Designing a minibinder against trehalose 6-phosphate phosphatase

An arginine stands at one end of this site on trehalose 6-phosphate phosphatase from Nocardioidaceae, offering both a positive charge and a long side chain to lean against. Beyond it lie a hydrophobic helical patch and a strand bearing a glutamate. The structures and outcomes here come from a computational model, so they are plausible predictions that no measurement has verified.

The target's sequence is: MGSMSLPAVLEPHPRTDAGASALASLLADPEQAMLAFDFDGTLAPIVDDPEHAHASARSVDALERIGPCVGKIAVVTGRPVETALRLGGFADREGLSRMTILGQYGAERWDAETRESSVPPPPEAVALVRAEIPALLARLGIEEARLEDKGRAVVVHTRGLADPASAQDLLAEPLAELARLHGLSAEHGRYVVEVRDSSVDKGAALRGLVTETGTRTIVYAGDDLGDLPAYAALKNMRAHGAAEVMLIAVASDEQRALMPRADLVVHGPEELAGWLERLADALGC

The starting binder's sequence is: MTFEEKVKWVKEVYNYFKYLKADKPEEFVDVVADIGDYEEILKVLEEAGIKDEKIIKYLKERI

The two are predicted to dock like this:
Amino acid sequence: MGSMSLPAVLEPHPRTDAGASALASLLADPEQAMLAFDFDGTLAPIVDDPEHAHASARSVDALERIGPCVGKIAVVTGRPVETALRLGGFADREGLSRMTILGQYGAERWDAETRESSVPPPPEAVALVRAEIPALLARLGIEEARLEDKGRAVVVHTRGLADPASAQDLLAEPLAELARLHGLSAEHGRYVVEVRDSSVDKGAALRGLVTETGTRTIVYAGDDLGDLPAYAALKNMRAHGAAEVMLIAVASDEQRALMPRADLVVHGPEELAGWLERLADALGC
Amino acid sequence: MTFEEKVKWVKEVYNYFKYLKADKPEEFVDVVADIGDYEEILKVLEEAGIKDEKIIKYLKERI
Repeated sequence: MGSMSLPAVLEPHPRTDAGASALASLLADPEQAMLAFDFDGTLAPIVDDPEHAHASARSVDALERIGPCVGKIAVVTGRPVETALRLGGFADREGLSRMTILGQYGAERWDAETRESSVPPPPEAVALVRAEIPALLARLGIEEARLEDKGRAVVVHTRGLADPASAQDLLAEPLAELARLHGLSAEHGRYVVEVRDSSVDKGAALRGLVTETGTRTIVYAGDDLGDLPAYAALKNMRAHGAAEVMLIAVASDEQRALMPRADLVVHGPEELAGWLERLADALGC
Repeated sequence: MTFEEKVKWVKEVYNYFKYLKADKPEEFVDVVADIGDYEEILKVLEEAGIKDEKIIKYLKERI
């Protein structure tokens, strides 16, 4: 296919009419577009040691080519900004001057243009709940549970107890109520209950950035269930005519849950990198 | 997606969100909204064995 056929250059193509329309709009008016990405499993592989999960050099190089052409590049991640900057190698890249990193689901922010970070202090409510947890554990008869202070969250670990699952079940409602009284939410993992401000998620973070920048074409790539709130926020914008949207699922054998909701599927971070290289070519960047 | 695929997918999504956003039924529904209308979502939840009273009430009130 020759240079006059943009769809052939950008294989794989979106499998939906809405995705194809968004891609066409991106190519026609890239200054009105935002390209937004999860980090882990999307720009970076999932590896055994998360402190060594560096972003694909191919993806970062492609984004540096694309950056001057589009209105915004965003990274939206559960990682702290400091970690995303280190593992991504995004700082001091000339072509990434329009990048924003929304870290810890939007609680932290870094802007490449200003090189400034916003890492506000943790909510006071977290410290208040943390102070009340020992008494709660004593009342429940599980005072041996381990308390972890993460600053913006407090976590109760039941793994070290005789029956961790039963202890977590016992803790679930009382800790959720304590959290609620302080305007926080209790979230459950395997043998943990974590209390934090759950008003911050990838969907809320991304919606805020889209509103701020006024971009009208949004591409979002993610790989796991934590990206579904971003998907939902963008689909809502698309359904209400606020933006054209293309959703990319970065699929793997272990994580395929985004595929039914995506406009475009790529298989792994390296296939995403290749697609970004071809996008840079199509944009003439 | 077939009905059976929707049931499997919604189970996986629910297990993720019940650990993260237990008190936000509207956000769960938004995440799965494009599998069908609220009546179909309710049927999928019933087949999946998901008995979350907040989500079920949210859907039933808006049918």

Residues numbered up to 63 belong to the binder, and all higher numbers to the target. At the start, Trp9, Val13 and Phe17 on the binder's first helix and Val31 on its second surround the target's Leu228. Asp34 forms salt bridges with Lys235 and Arg261, and Lys21 forms one with Asp201. Each round alters the best design so far, called the parent, and is judged against it.

We begin with Tyr16→Lys, on the first helix. The tyrosine rests on the target's Leu225 and Gly226 and hydrogen-bonds to the Gly226 backbone. Predicted binding after this replacement is reduced, and the parent stays. The model cannot place the variant reliably, perhaps because lysine alone does not make up for the lost ring.

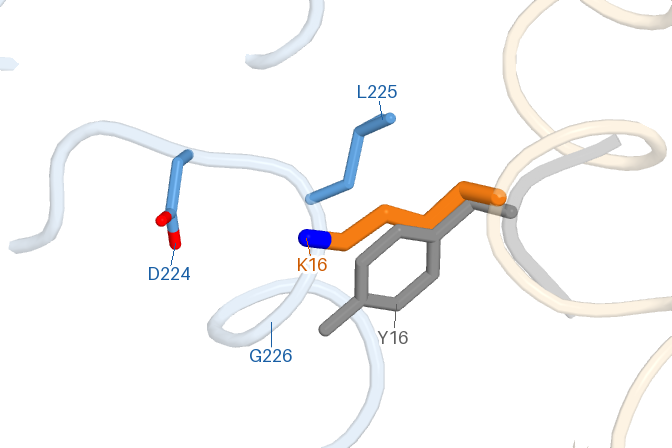
Tyr16→Lys near Asp224, Leu225 and Gly226, laid onto the parent's pose, with the old side chain gray, the new one orange and target residues blue. Each close-up shows one of several predicted models, with close polar atoms joined by dashes; a bond that most other predictions lack is treated as absent in the text.

Next comes Glu27→Lys, on the second helix, where the glutamate lies near the like charge of the target's Asp201. The sequence containing it is predicted to bind far more loosely and is dropped. No dependable pose emerges. Reversing the charge looks helpful on paper, and the contacts do not explain the loss.

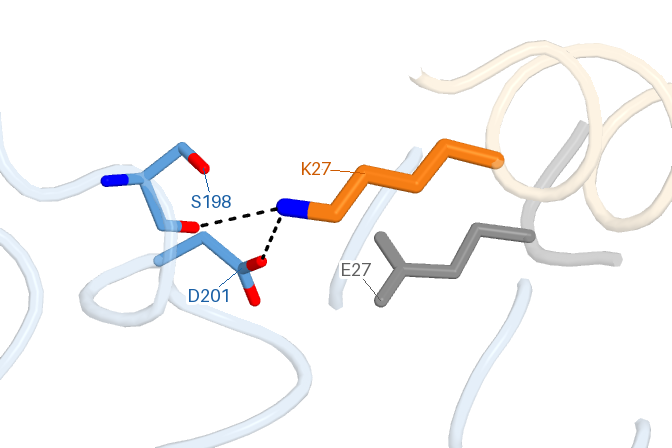
Glu27→Lys near the target's Ser198 and Asp201.

The third round pairs Tyr16→Lys with Leu20→Phe. The tyrosine lies on Leu225 and Gly226, and the leucine, also on the first helix, touches Glu187. Once both are made, the modelled interaction is about as strong as before, so the parent stays. Lys16 forms a salt bridge with Glu187 and hydrogen-bonds to the His188 backbone, while Phe20 spreads over Ser185, Ala186, Glu187, Arg196 and Ser198. Since lysine alone lost ground, the broad ring seems to compensate, possibly by holding the helix against the strand.

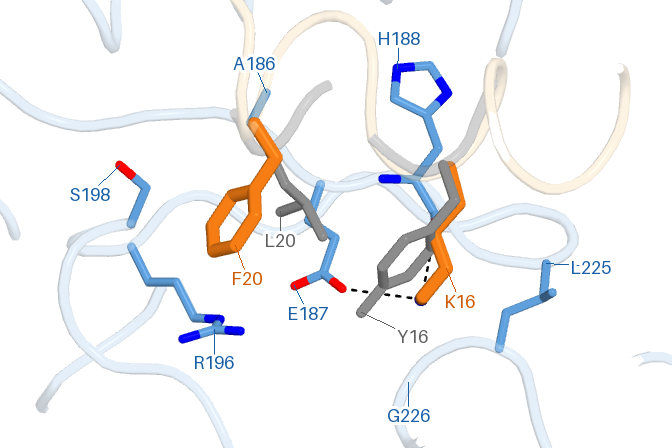
Tyr16→Lys and Leu20→Phe near Glu187, His188, Arg196 and Leu225, with the old binder laid onto the new pose.

Phe17→Ala and Tyr19→Gly follow together. The phenylalanine covers the target's Leu228 and Pro229, and the tyrosine leans on His188. The takeaway is that predicted binding deteriorates sharply, and neither is kept. The variant has no reliable placement. Two aromatic contacts are gone and glycine may loosen the helix, but the blame cannot be divided.

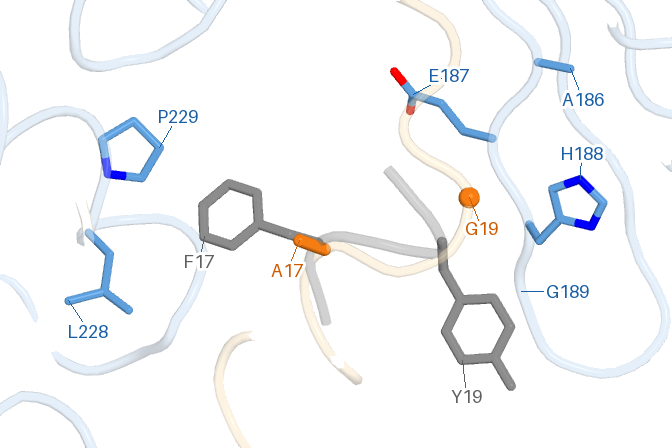
Phe17→Ala and Tyr19→Gly near His188, Leu228 and Pro229, laid onto the parent's pose.

Glu12→Phe changes a first-helix residue that only grazes Leu225, Gln255 and Ala257. The computed affinity trails the parent's by a wide margin, so the glutamate stays. The model finds no convincing pose; a rigid ring may be too bulky at this edge.

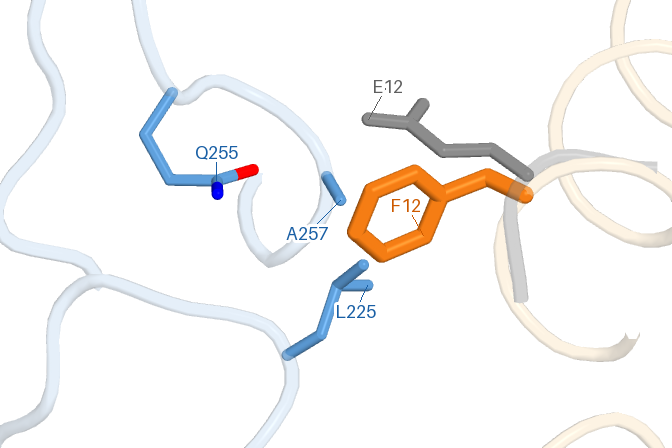
Glu12→Phe near Leu225, Gln255 and Ala257, laid onto the parent's pose.

Met1→Glu alters the binder's first residue, which sits in a loop against the target's Pro260. Predicted binding after this replacement is improved, and the variant becomes the parent. Glu1 forms a salt bridge with Arg261, although Trp9 stops resting against Ala257. A second acid beside the arginine probably outweighs the lost packing.

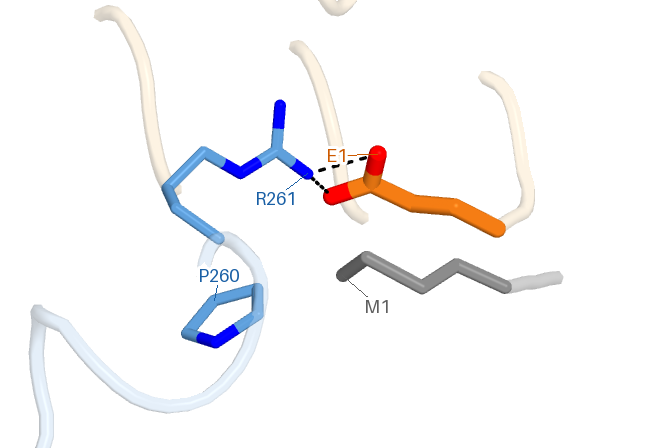
Met1→Glu beside the target's Pro260 and Arg261.

Asp34→Glu lengthens the second-helix acid that lies against Lys235 and Arg261 and pairs with both charges. This sequence is expected to bind more loosely and is set aside. Glu34 makes the same contacts, so they offer no explanation. The longer side chain may simply cost more to hold still.

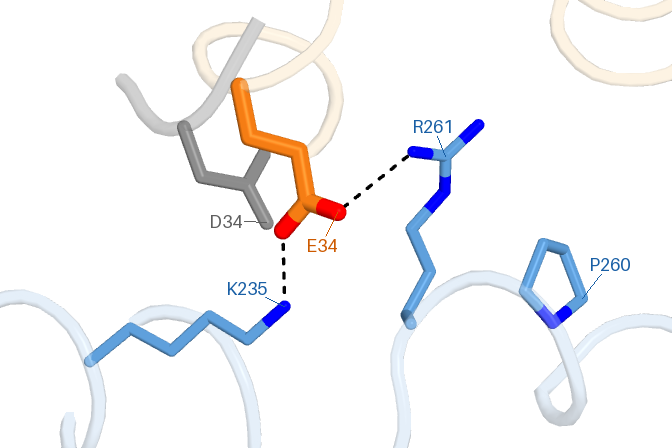
Asp34→Glu beside the target's Lys235, Pro260 and Arg261.

The eighth round combines Glu12→Met and Leu20→Ala. Glu12 skims Leu225 and Ala257; in this parent Leu20 touches Glu187 and Ser198 and makes a backbone hydrogen bond with Ala186. With both made, the modelled interaction is undermined, and the parent stands. Met12 settles onto Leu225 and Ala257, but Trp9 loses its hydrogen bond to the Ala257 backbone. Ala20 keeps Glu187 and bonds through its backbone to Ser185, giving up Ser198 and Ala186. Either crowding near Trp9 or thinner cover of the strand could be responsible.

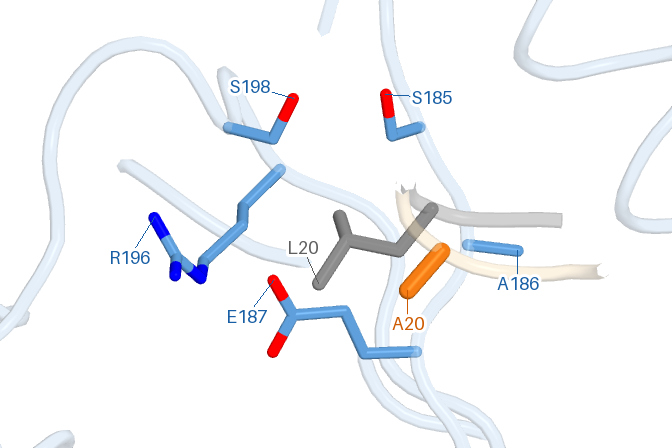
Leu20→Ala near Ser185, Ala186, Glu187 and Ser198.

Phe17→Tyr adds a hydroxyl to the ring lying on Leu228 and Pro229. Here predicted binding holds roughly steady, and the phenylalanine stays. Tyr17 keeps both contacts and hydrogen-bonds to the Leu225 backbone. That bond may only repay the cost of taking the hydroxyl out of water.

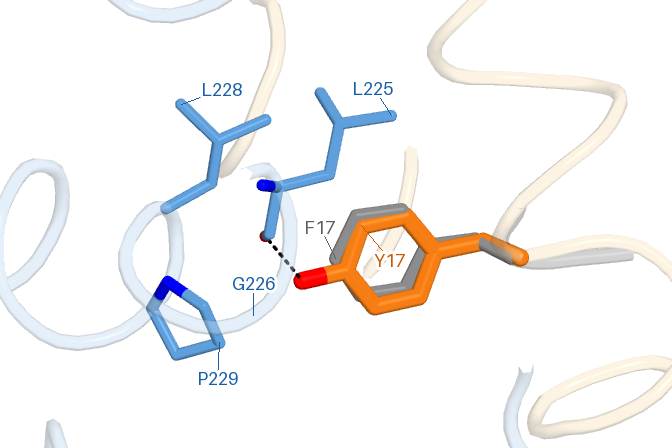
Phe17→Tyr near the target's Leu225, Leu228 and Pro229.

Glu1→Ser changes the residue paired with Arg261. Its computed affinity falls far short of the parent's, and it is discarded. No trustworthy pose is found. Serine presumably offers neither the charge of glutamate nor the packing of methionine.

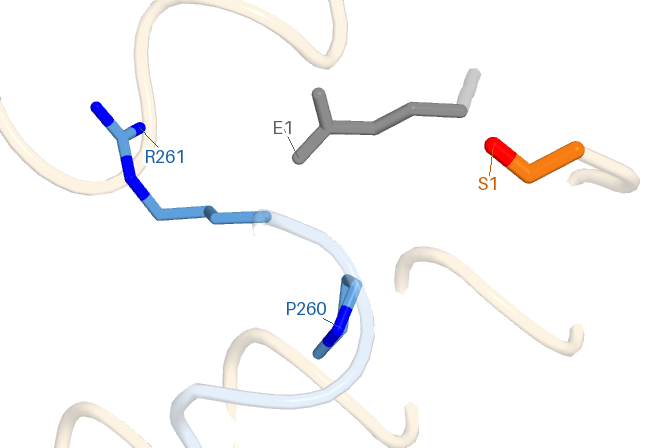
Glu1→Ser beside the target's Pro260 and Arg261.

Glu1→Gln puts a neutral amide at the same salt bridge. Predicted binding after this replacement is reduced, so Glu1 remains. Gln1 still hydrogen-bonds to Arg261, while Asp34 no longer packs against Lys235. Because the two side chains are so alike in shape, the charge itself appears to matter.

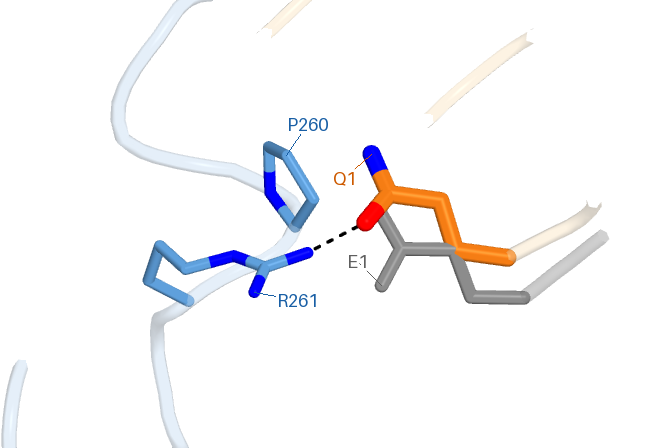
Glu1→Gln beside the target's Pro260 and Arg261.

Tyr16→Lys and Leu20→Phe now return on the parent carrying Glu1. Here Tyr16 lies on Leu225 and Gly226 and hydrogen-bonds to Glu187, while Leu20 meets Ala186, Glu187 and Ser198. The sequence containing both is predicted to bind more tightly and becomes the parent. Lys16 again engages Glu187 and the His188 backbone, and Phe20 covers the strand across to Arg196, bonding through its backbone to Ser198. Tyr19 leaves His188, and Asp34 keeps its salt bridges but loses its packing. The pair was neutral earlier, so its benefit may depend on Glu1 securing the other end of the interface.

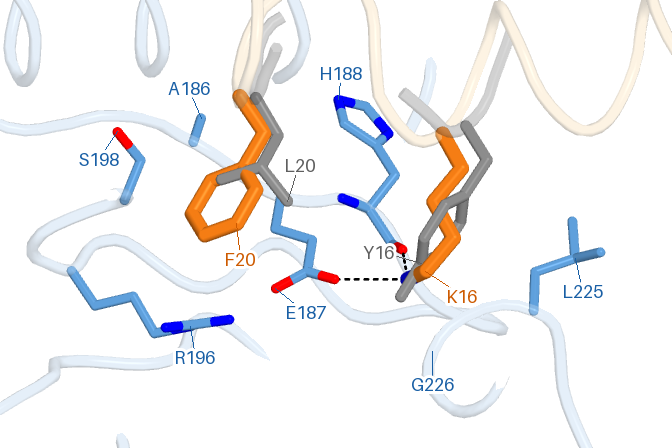
Tyr16→Lys and Leu20→Phe near Glu187, His188, Arg196 and Ser198.

The following round tries Lys16→Tyr with Phe20→Asn, at the Glu187 salt bridge and the ring across the strand. Once these are made, the modelled interaction is weakened, and the parent is retained. Tyr16 touches only Leu225, and Asn20 merely brushes Glu187 and His188. Tyr19 regains His188, but Phe17 slips off Pro229. The pair probably surrenders most of the hold on the strand.

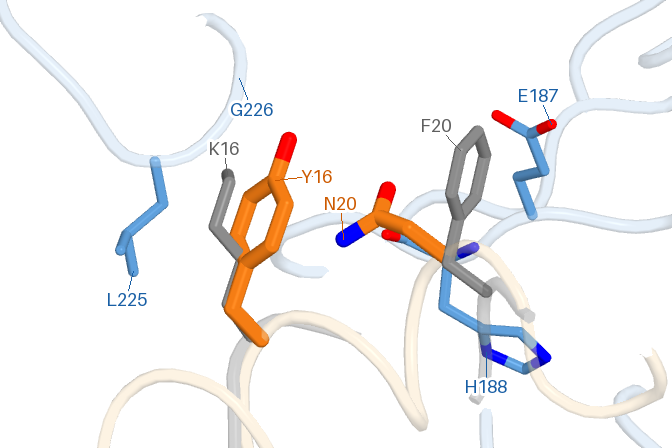
Lys16→Tyr and Phe20→Asn near Glu187, His188 and Leu225, with the old binder laid onto the new pose.

Glu1→Gln and Asp34→Tyr change both acids that pair with Arg261, the second of which also pairs with Lys235. The upshot is a steep decline in predicted binding, and both are dropped. The model gives no credible pose. Gln1 alone cost less on an earlier parent, which suggests that losing Asp34, or adding a ring there, compounds the damage.

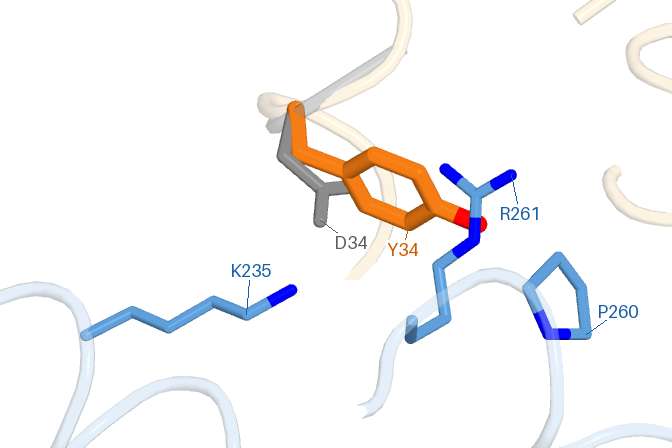
Glu1→Gln and Asp34→Tyr near Lys235, Pro260 and Arg261, laid onto the parent's pose.

Val31→Trp enlarges a second-helix residue whose sole contact is Leu228. The computed affinity exceeds the parent's, and the replacement is carried forward. Trp31 extends over Leu228, Pro229 and Ala232, while Val13 gains Leu225, Phe17 gains Glu187 and Tyr19 returns to His188. The indole likely covers hydrophobic surface that valine cannot reach.

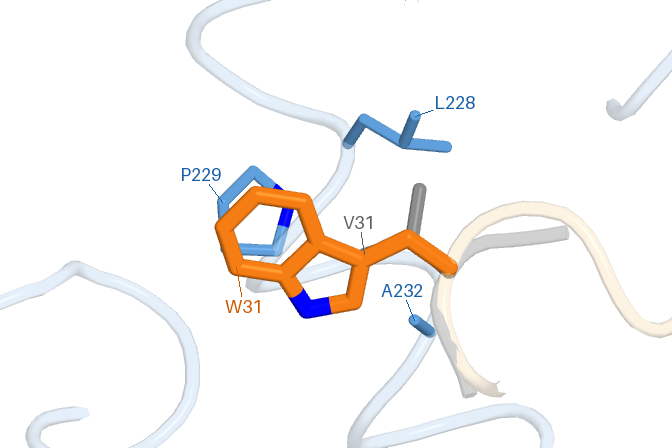
Val31→Trp against the target's Leu228, Pro229 and Ala232.

Asn15→Asp charges a first-helix residue that scarcely reaches His188. Predicted binding is essentially unchanged, and the parent stays. Asp15 is just as distant, and Tyr19 loses its His188 contact. The position is probably too peripheral for this charge to count.

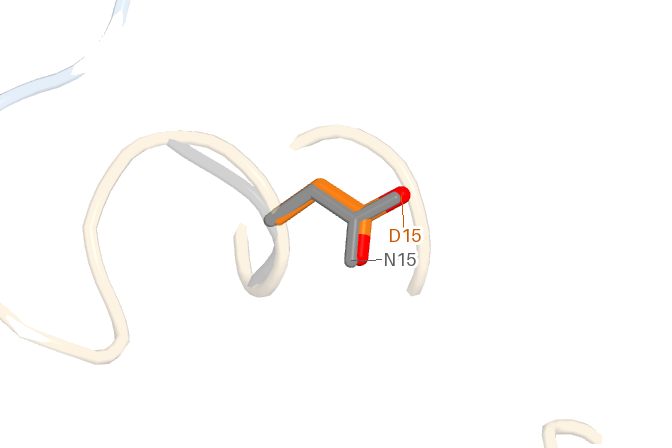
Asn15→Asp, with no target residue close enough to be drawn.

Glu12→Gln removes the charge from the residue skimming Leu225 and Ala257. This sequence is expected to bind about as tightly as the parent and is not adopted. Gln12 makes the same faint contacts, and Tyr19 picks up Ala186. The charge here seems dispensable.

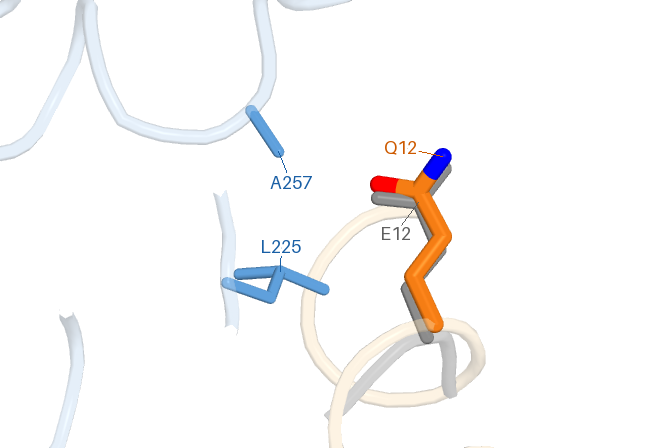
Glu12→Gln near the target's Leu225 and Ala257.

The best design overall carries Met1→Glu, Tyr16→Lys, Leu20→Phe and Val31→Trp. It is predicted to bind far better than the starting design, with a confidently modelled interface.

Its sequence is: ETFEEKVKWVKEVYNKFKYFKADKPEEFVDWVADIGDYEEILKVLEEAGIKDEKIIKYLKERI

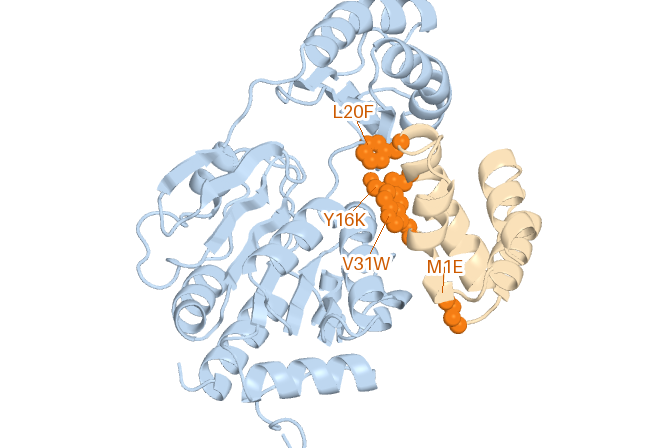
The final complex, with the target pale blue, the binder pale orange and side chains that differ from the start as orange spheres.

The predictions favor a binder that holds three parts of this target. At Arg261 and Lys235 they favor acids: glutamate at position 1 and the shorter aspartate at 34. On the patch around Leu228 they favor tryptophan at 31 and phenylalanine or tyrosine at 17, alongside Trp9 and Val13, which are never varied. Along the Glu187 strand they favor lysine at 16 together with phenylalanine at 20, with Tyr19 beside His188.

Glutamine at 12 and aspartate at 15 appear tolerated. The predictions argue against Lys16 without Phe20, serine or glutamine at 1, phenylalanine at 12, and stripping the rings from 17 and 19 together. They also argue against lysine at 27, however inviting the target's nearby Asp201 makes it look.